Designing a minibinder against a probable inosine/xanthosine triphosphatase

This site on a probable inosine/xanthosine triphosphatase posed a mixed chemical problem. Charged and polar groups lay close to a nonpolar patch and an exposed strand edge, so a binder had to cover greasy surface while making up for the water it displaced from polar atoms.

Target sequence: MVKVIVGSKNPIKIEAVKAAFSNYFKELKVIGISVESDVSDQPKDYDETLQGARNRVLNLRKENDADFFVGIEGGMDKKQDKWFSYGCIVVLDSSGNEGVGLSSHFETPKKIVKELFNGKELGHVIDDLSSNSNSKQKGGASAFLTNGVLHRKDLYYPGIICALAPLINKKIYS

Starting minibinder, 69 residues: QEFDVSEPPFTDEQRELLKKAYKEYKKDDKDDKIKDLDLFIELLKKNGGKLKLSPDGKKIYYEATVTNQ

Structure prediction before any mutation:
Amino acid sequence: MVKVIVGSKNPIKIEAVKAAFSNYFKELKVIGISVESDVSDQPKDYDETLQGARNRVLNLRKENDADFFVGIEGGMDKKQDKWFSYGCIVVLDSSGNEGVGLSSHFETPKKIVKELFNGKELGHVIDDLSSNSNSKQKGGASAFLTNGVLHRKDLYYPGIICALAPLINKKIYS
Amino acid sequence: QEFDVSEPPFTDEQRELLKKAYKEYKKDDKDDKIKDLDLFIELLKKNGGKLKLSPDGKKIYYEATVTNQ
Repeated sequence: MVKVIVGSKNPIKIEAVKAAFSNYFKELKVIGISVESDVSDQPKDYDETLQGARNRVLNLRKENDADFFVGIEGGMDKKQDKWFSYGCIVVLDSSGNEGVGLSSHFETPKKIVKELFNGKELGHVIDDLSSNSNSKQKGGASAFLTNGVLHRKDLYYPGIICALAPLINKKIYS
Repeated sequence: QEFDVSEPPFTDEQRELLKKAYKEYKKDDKDDKIKDLDLFIELLKKNGGKLKLSPDGKKIYYEATVTNQ
């Protein structure tokens, strides 16, 4: 039985991890534990977002034993004239080998970018917009902005698979 | 102490553990906020699995076993 610990109790992140790892392992034990990212609440570049995901994995490893540790950190990055929101995924195996993957990126509305730079959190901004628009979306920013087509589980799932690739195909990546 | 999150109704003790798990989640997960406890419980029930109290009683964690065919 493969033991996987996710550095979050977010049901959406846990489900995405369960789904991604199930492609490779017949029997899983998946554990969700809240841990600190030790970066800002809203990372605004790739390096800070990656560091947040890494910190969650390292904080898990300090107090737990598992076959895999998974950290998922939300952040933003600017590509030319546009801002994008995404999740960064770090997977660490028991030997200390690391894989990194990225979720789908969605363009962040300029209005939301301004609020985030004023110190607000993405979740709070989306909650305010959802209330004003009578939105019934329950999956955070990606579901709200796509009218329910891209839920957050579907955002993280491919990124987790990509993070696993270096660990499943170590010979190819060595 | 542990209980299955997919089997309501929950006892008062189980509901207090759910509230504690939600508070811990909100404290540490800054980017994908789930609006309220009822939605958090709904998503956990959909996932299945168990909430478990750590041996020292200070943290709650989620656990599920998945068997693929």

All structures and binding changes described here were predicted by computation, not observed in experiments. Each variant was made from the baseline, the best design up to that point. Replaced residues are always the binder's, and the partners they touched are the target's.

1. Ala21Tyr and Lys59Asp changed a first-helix alanine resting on target Lys9 and a loop lysine hydrogen-bonded to the Ser34 backbone. Predicted binding was essentially unchanged, and the starting design remained the baseline. Tyr21 kept the packing and added a hydrogen bond to the Lys9 backbone, while Asp59 had no lasting partner. The gain and loss may have cancelled.

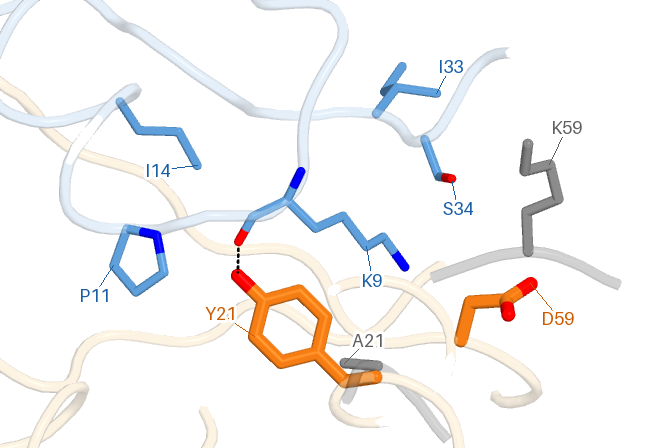
Ala21Tyr and Lys59Asp near Lys9 and Ser34, with old side chains gray, new ones orange and target residues blue. Only one of the repeated predictions is pictured each time, with dashes for its possible hydrogen bonds; the text goes by what most predictions agree on, which may be fewer bonds.

2. Phe40Gln replaced a second-helix ring lying against target Pro11, and Ile60Glu changed a third-strand residue whose backbone bonded to Lys9. The pair was predicted to impair binding severely. No reliable bound arrangement emerged, but trading two nonpolar side chains for polar ones may have weakened both the interface and the binder's own packing.

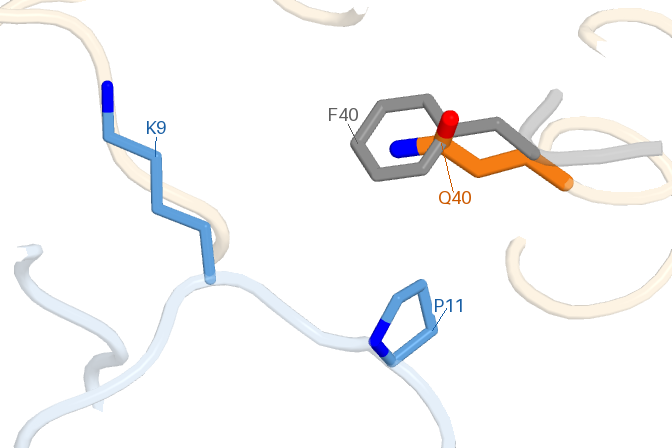
Phe40Gln beside target Lys9 and Pro11.

3. Lys30Pro and Asp32Ser altered the loop after the first helix. Lys30 had touched target Asp41, while Asp32 had a salt bridge to Arg152 and hydrogen bonds to Tyr156 and, through its backbone, Asn10. This variant was a far poorer predicted binder. Its placement on the target was uncertain, so contacts could not explain the result.

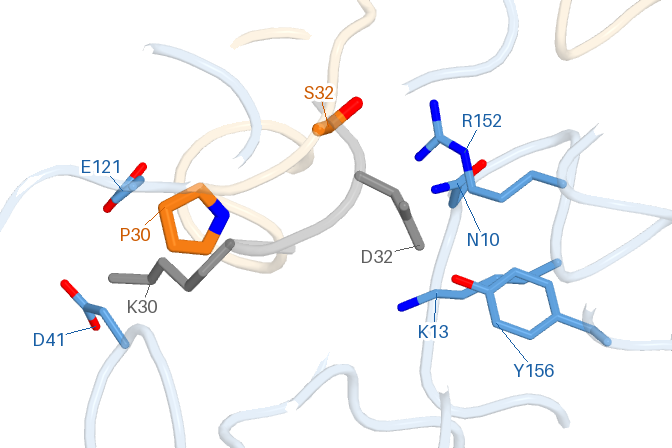
Lys30Pro and Asp32Ser, overlaid on the baseline pose, near target Asn10, Asp41 and Arg152.

4. Phe40Ile changed the ring on target Pro11, and Asn68Tyr replaced a residue near the binder's end that hydrogen-bonded to the backbones of Ser22, Phe25 and Lys26. The modelled interface deteriorated sharply, leaving no dependable complex. Either the ring's shape or the asparagine's hydrogen bonds could have been the important loss.

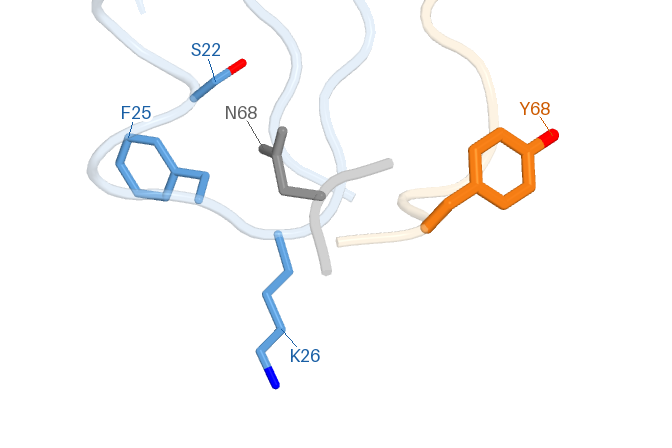
Asn68Tyr, overlaid on the baseline pose, near target Ser22, Phe25 and Lys26.

5. Ile60Asp and Val66Tyr both lay in the third strand. The Ile60 backbone had bonded to target Lys9, and Val66 had touched Lys18 and Leu28 while pairing with the latter's backbone. The variant was predicted to bind much more weakly and could not be placed with confidence. As in variant 2, an acid at position 60 was a plausible cause, though it was not tested alone.

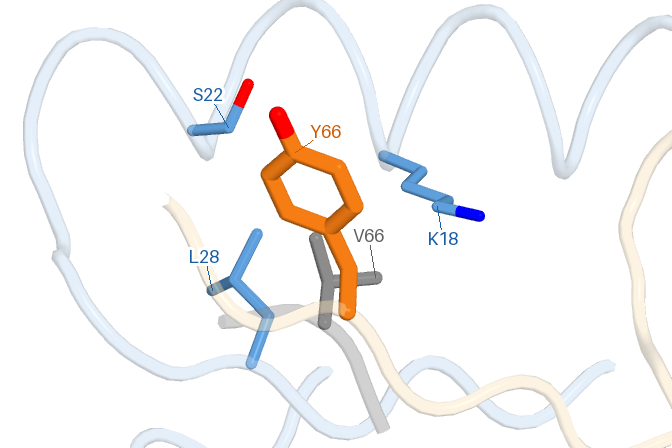
Val66Tyr beside target Lys18, Ser22 and Leu28.

6. Asp29Lys reversed a loop charge that had paired with target Lys13 and hydrogen-bonded to Ser8 and Asn10. Ala64Leu enlarged a strand residue whose only contact was a backbone bond to Val30. Predicted binding fell steeply. Leu64 kept that bond and reached Ile14 and Lys18, but Lys29 lost the aspartate's partners and only grazed Asp41 and Glu121. A positive charge probably suited the neighborhood of Lys13 badly.

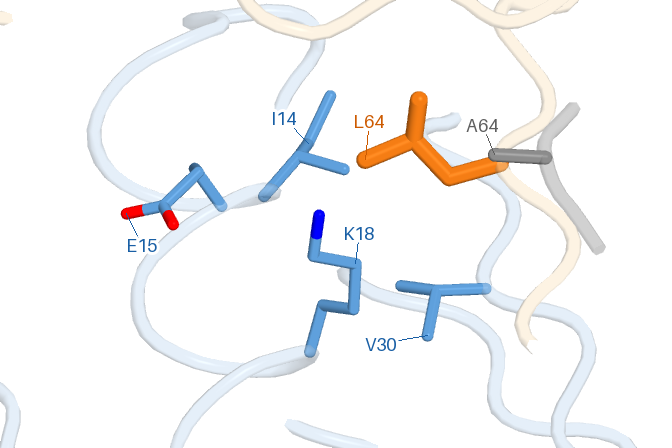
Ala64Leu near target Ile14, Lys18 and Val30.

7. Leu44Ala shortened a second-helix side chain on target Pro11, and Lys59Glu replaced the lysine bonded to the Ser34 backbone. The result was a poorer predicted binder. Ala44 scarcely reached Pro11, and Glu59 only brushed Ile33. Since variant 1 had tolerated an acid at position 59, reduced coverage of the proline seemed the likelier cause.

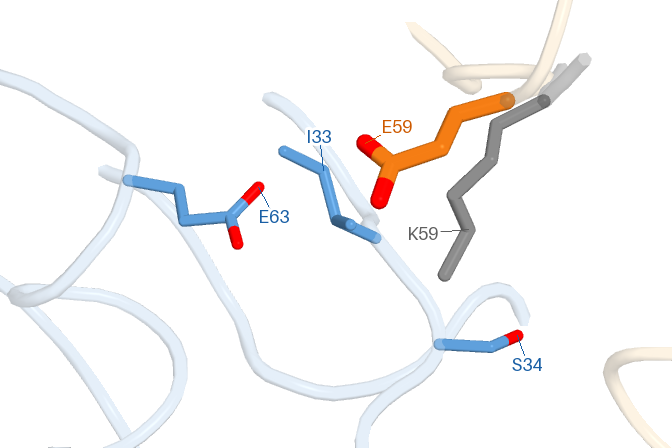
Lys59Glu near the target's Ile33, Ser34 and Glu63.

8. Asp31Glu lengthened a loop acid that had a salt bridge to target Lys13 and a hydrogen bond to the Gly74 backbone. Ala64Met changed the alanine paired with Val30. The modelled interface was about as good as before, and the baseline stayed. Glu31 still touched Gly74 but lost both polar bonds, while Met64 added packing against Ile14 and Lys18, perhaps in compensation.

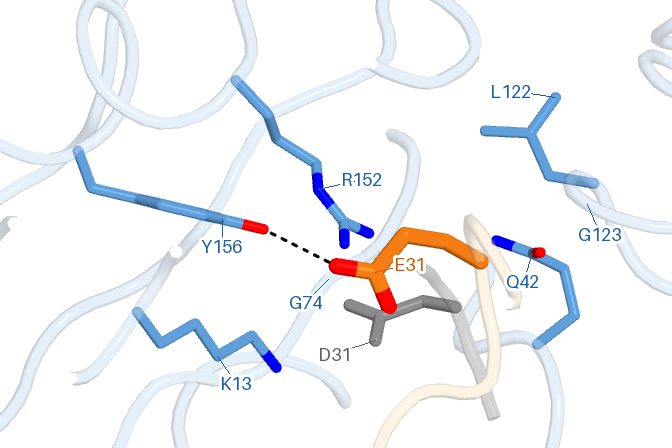
Asp31Glu near target Lys13, Gln42 and Gly74.

9. Asp32Leu removed the acid bonded to target Arg152 and Tyr156, and Lys59Arg replaced the lysine bonded to Ser34. Together they were predicted to impair binding. Leu32 kept the backbone bond to Asn10 and lay against Ile12, Lys13, Arg152 and Tyr156, while Arg59 switched to a salt bridge with the target's Glu63. A bulky hydrocarbon may have fitted poorly between the charged groups around binder position 32.

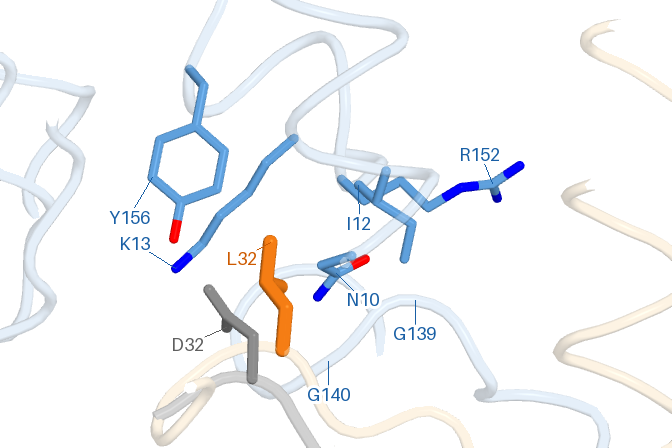
Asp32Leu among target Ile12, Lys13, Arg152 and Tyr156.

10. Asp29Leu changed the acid held by target Ser8, Asn10 and Lys13, and Thr65Tyr enlarged a strand residue touching Met1. Much weaker binding was predicted, with no trustworthy pose. Leucine could not reproduce the aspartate's polar bonds, so this result and variant 6 both suggested that Asp29 was an anchor.

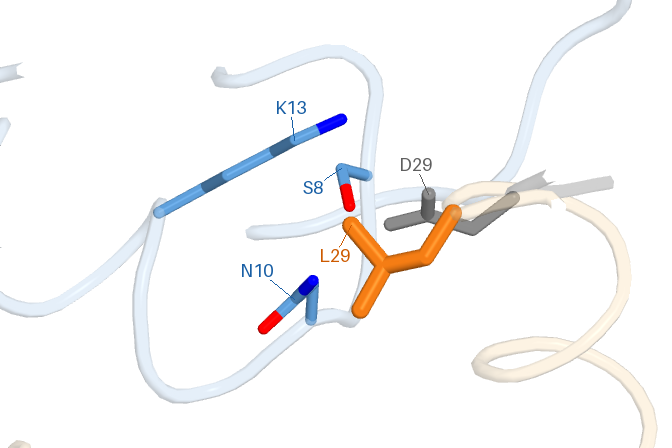
Asp29Leu, overlaid on the baseline pose, near target Ser8, Asn10 and Lys13.

11. Asp32His replaced the partner of target Arg152, Tyr156 and Asn10, and Val66Tyr replaced the valine on Lys18 and Leu28. The modelled interface deteriorated. His32 instead hydrogen-bonded to Glu121 and touched Gly123, while Tyr66 kept the valine's contacts and added Ser22. The disturbed loop contacts thus looked more responsible than the strand change.

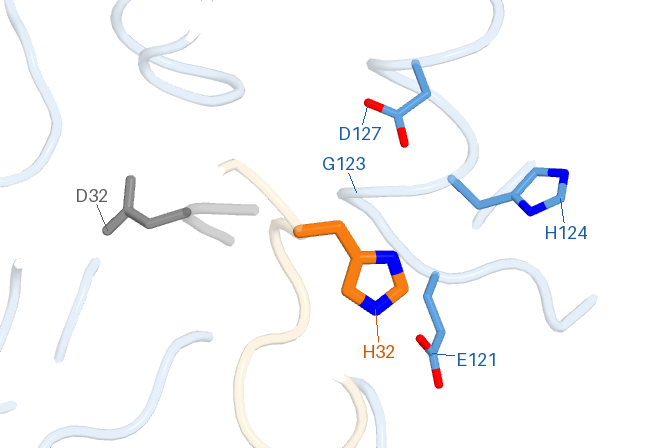
Asp32His near target Glu121 and Gly123, with the baseline binder overlaid on the variant's pose.

12. Asp32Ser shortened the residue bonded to target Arg152, Tyr156 and Asn10, and Ala64Ile enlarged the alanine opposite Val30. This variant was predicted to bind more tightly and became the baseline. Ser32 only skimmed Asn10 and Arg152, so the salt bridge was dispensable here. Ile64 kept its backbone bond and met Ile14, and binder Tyr62 gained contact with Lys9 and Pro11. Isoleucine favors strands and may have steadied this one, but its share was not isolated, and leucine and methionine had also reached Ile14 without a net gain.

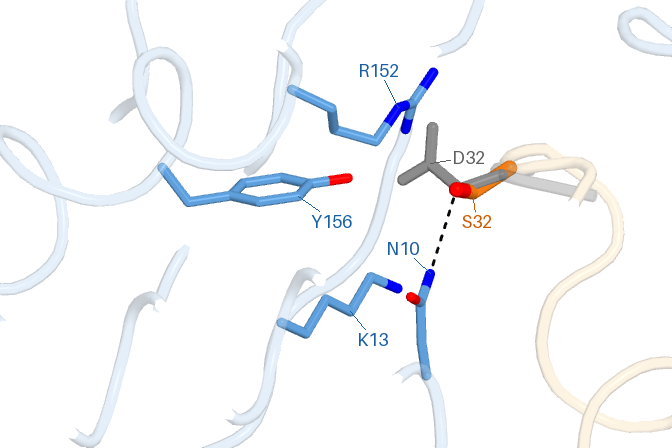
Asp32Ser near target Asn10, Lys13, Arg152 and Tyr156.

13. Tyr25Met replaced a first-helix ring against target Lys9 and Asn10, and Lys30Pro removed a lysine that now formed a salt bridge with Asp41. The modelled interface improved, and both replacements were carried forward. Met25 retained the tyrosine's partners, and Pro30 rested against Asp41 and Glu121. Proline may have usefully stiffened the loop, but Pro30 with Ser32 had fared very badly in variant 3. Any benefit apparently depended on Met25, Ile64 or both, in a way the contacts did not explain.

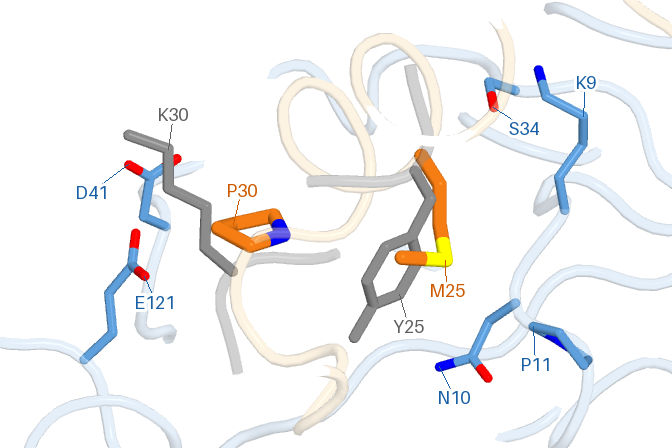
Tyr25Met and Lys30Pro near target Lys9, Asn10, Asp41 and Glu121.

14. Asp31Asn neutralized a loop residue that by now made only a backbone bond to target Arg152. Lys33Gly removed a side chain lying against Gly123, Gly140 and Arg152. The pair was predicted to improve binding and joined the baseline. Asn31 kept its bond and added hydrogen bonds to Gln42 and the backbones of Asp41 and Gly123, while Gly33 made only faint contacts. The amide's ability to both donate and accept hydrogen bonds may have helped, as may the removal of a positive charge beside Arg152.

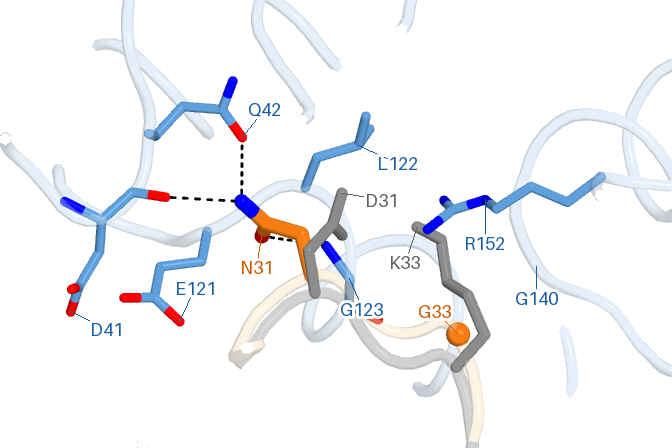
Asp31Asn and Lys33Gly among target Asp41, Gln42, Gly123 and Arg152.

15. Asn31Ser shortened the residue bonded to target Asp41, Gln42 and Gly123, and Tyr62Gly removed a strand ring covering Pro11 and Ile14. The variant was a much poorer predicted binder. Ser31 touched Leu122 and kept only the backbone bond to Arg152, while Gly62 retained just its backbone pairing with Gly32. Lost hydrogen bonds, lost packing and a more flexible strand could all have contributed.

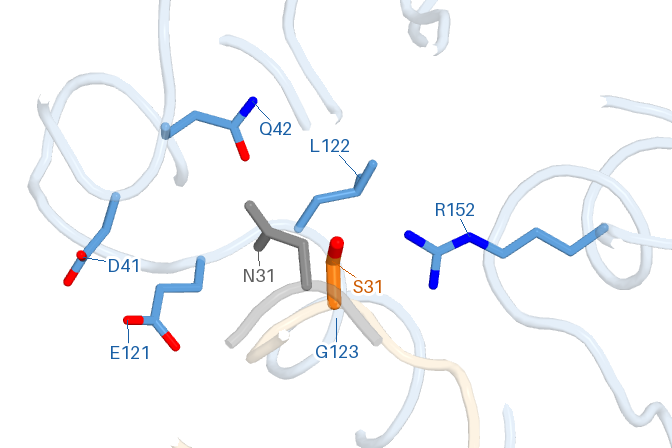
Asn31Ser near target Gln42, Leu122, Gly123 and Arg152.

16. Leu44Phe enlarged a helix residue on target Pro11, and Ile60Asp replaced a strand residue that both leaned on Lys9 and bonded to it through the backbone. The modelled interface deteriorated greatly. Phe44 still covered Pro11, but Asp60 hardly met Lys9, and binder Tyr61, Tyr62 and Val66 each lost some packing. Consistent with variants 2 and 5, an acid at position 60 probably unsettled the strand.

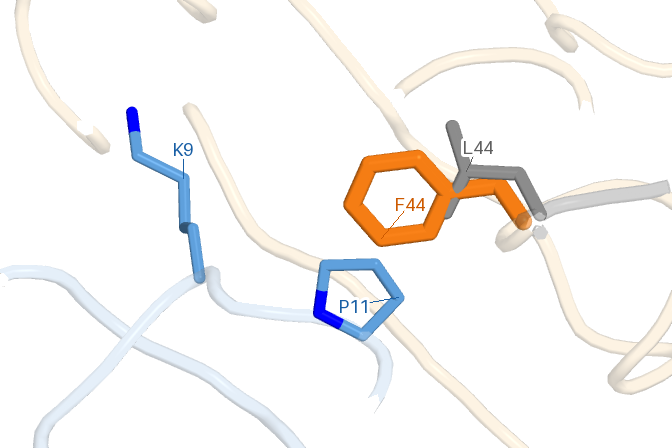
Leu44Phe beside target Lys9 and Pro11.

17. Glu42Trp replaced a second-helix acid paired with target Lys138, and Glu63Tyr changed a strand residue lying across Lys29 and Ile31. Predicted binding hardly moved, and neither replacement was kept. Trp42 rested against Lys138 in place of the salt bridge, and Tyr63 kept the glutamate's partners. These positions seemed tolerant, perhaps because a lysine offers a hydrocarbon stem as well as a charge.

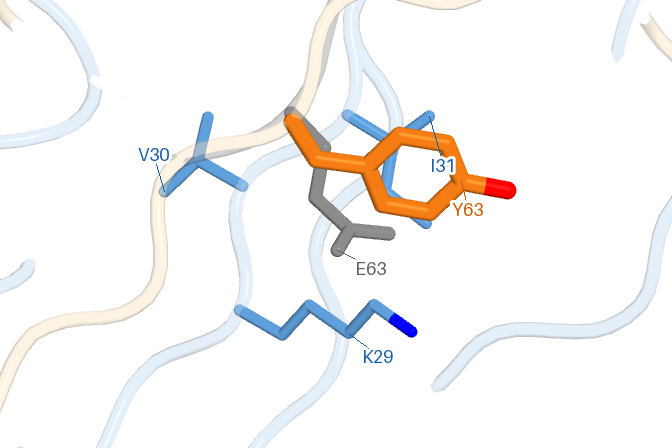
Glu63Tyr beside target Lys29, Val30 and Ile31.

The best design was variant 14, a far better predicted binder than the start, with a confidently modelled interface. It carried Tyr25Met, Lys30Pro, Asp31Asn, Asp32Ser, Lys33Gly and Ala64Ile.

Final sequence: QEFDVSEPPFTDEQRELLKKAYKEMKKDDPNSGIKDLDLFIELLKKNGGKLKLSPDGKKIYYEITVTNQ

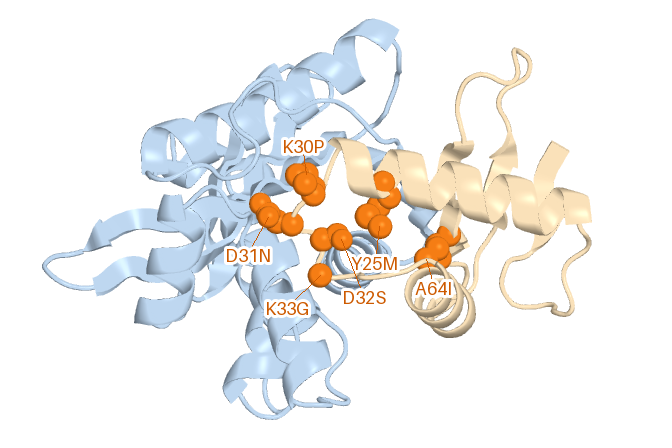
The final complex, with the target pale blue, the binder pale orange and side chains that differ from the start as orange spheres.

The predictions favored nonpolar cover for the target's Pro11, Ile12 and Ile14, supplied by binder Ile34, Phe40, Leu43, Leu44, Tyr62 and Ile64. They also favored an intact strand pairing, in which binder positions 62, 64 and 66 bonded to the backbones of target Gly32, Val30 and Leu28, with nonpolar Ile60 beside target Lys9.

In the binder's loop, the favored pattern was an acid at 29 facing target Asn10 and Lys13, proline at 30, a neutral amide at 31 reaching target Gln42 and nearby backbone, and small residues at 32 and 33. Binder positions 21, 42 and 63 appeared more permissive.

The predictions disfavored variants with an acid at 60, without Asp29, with leucine or histidine at 32, or with less nonpolar bulk at 40, 44 or 62. Because replacements always came in pairs, these preferences remained inferences, and some depended on context: Pro30 with Ser32 was favored only alongside Met25 and Ile64.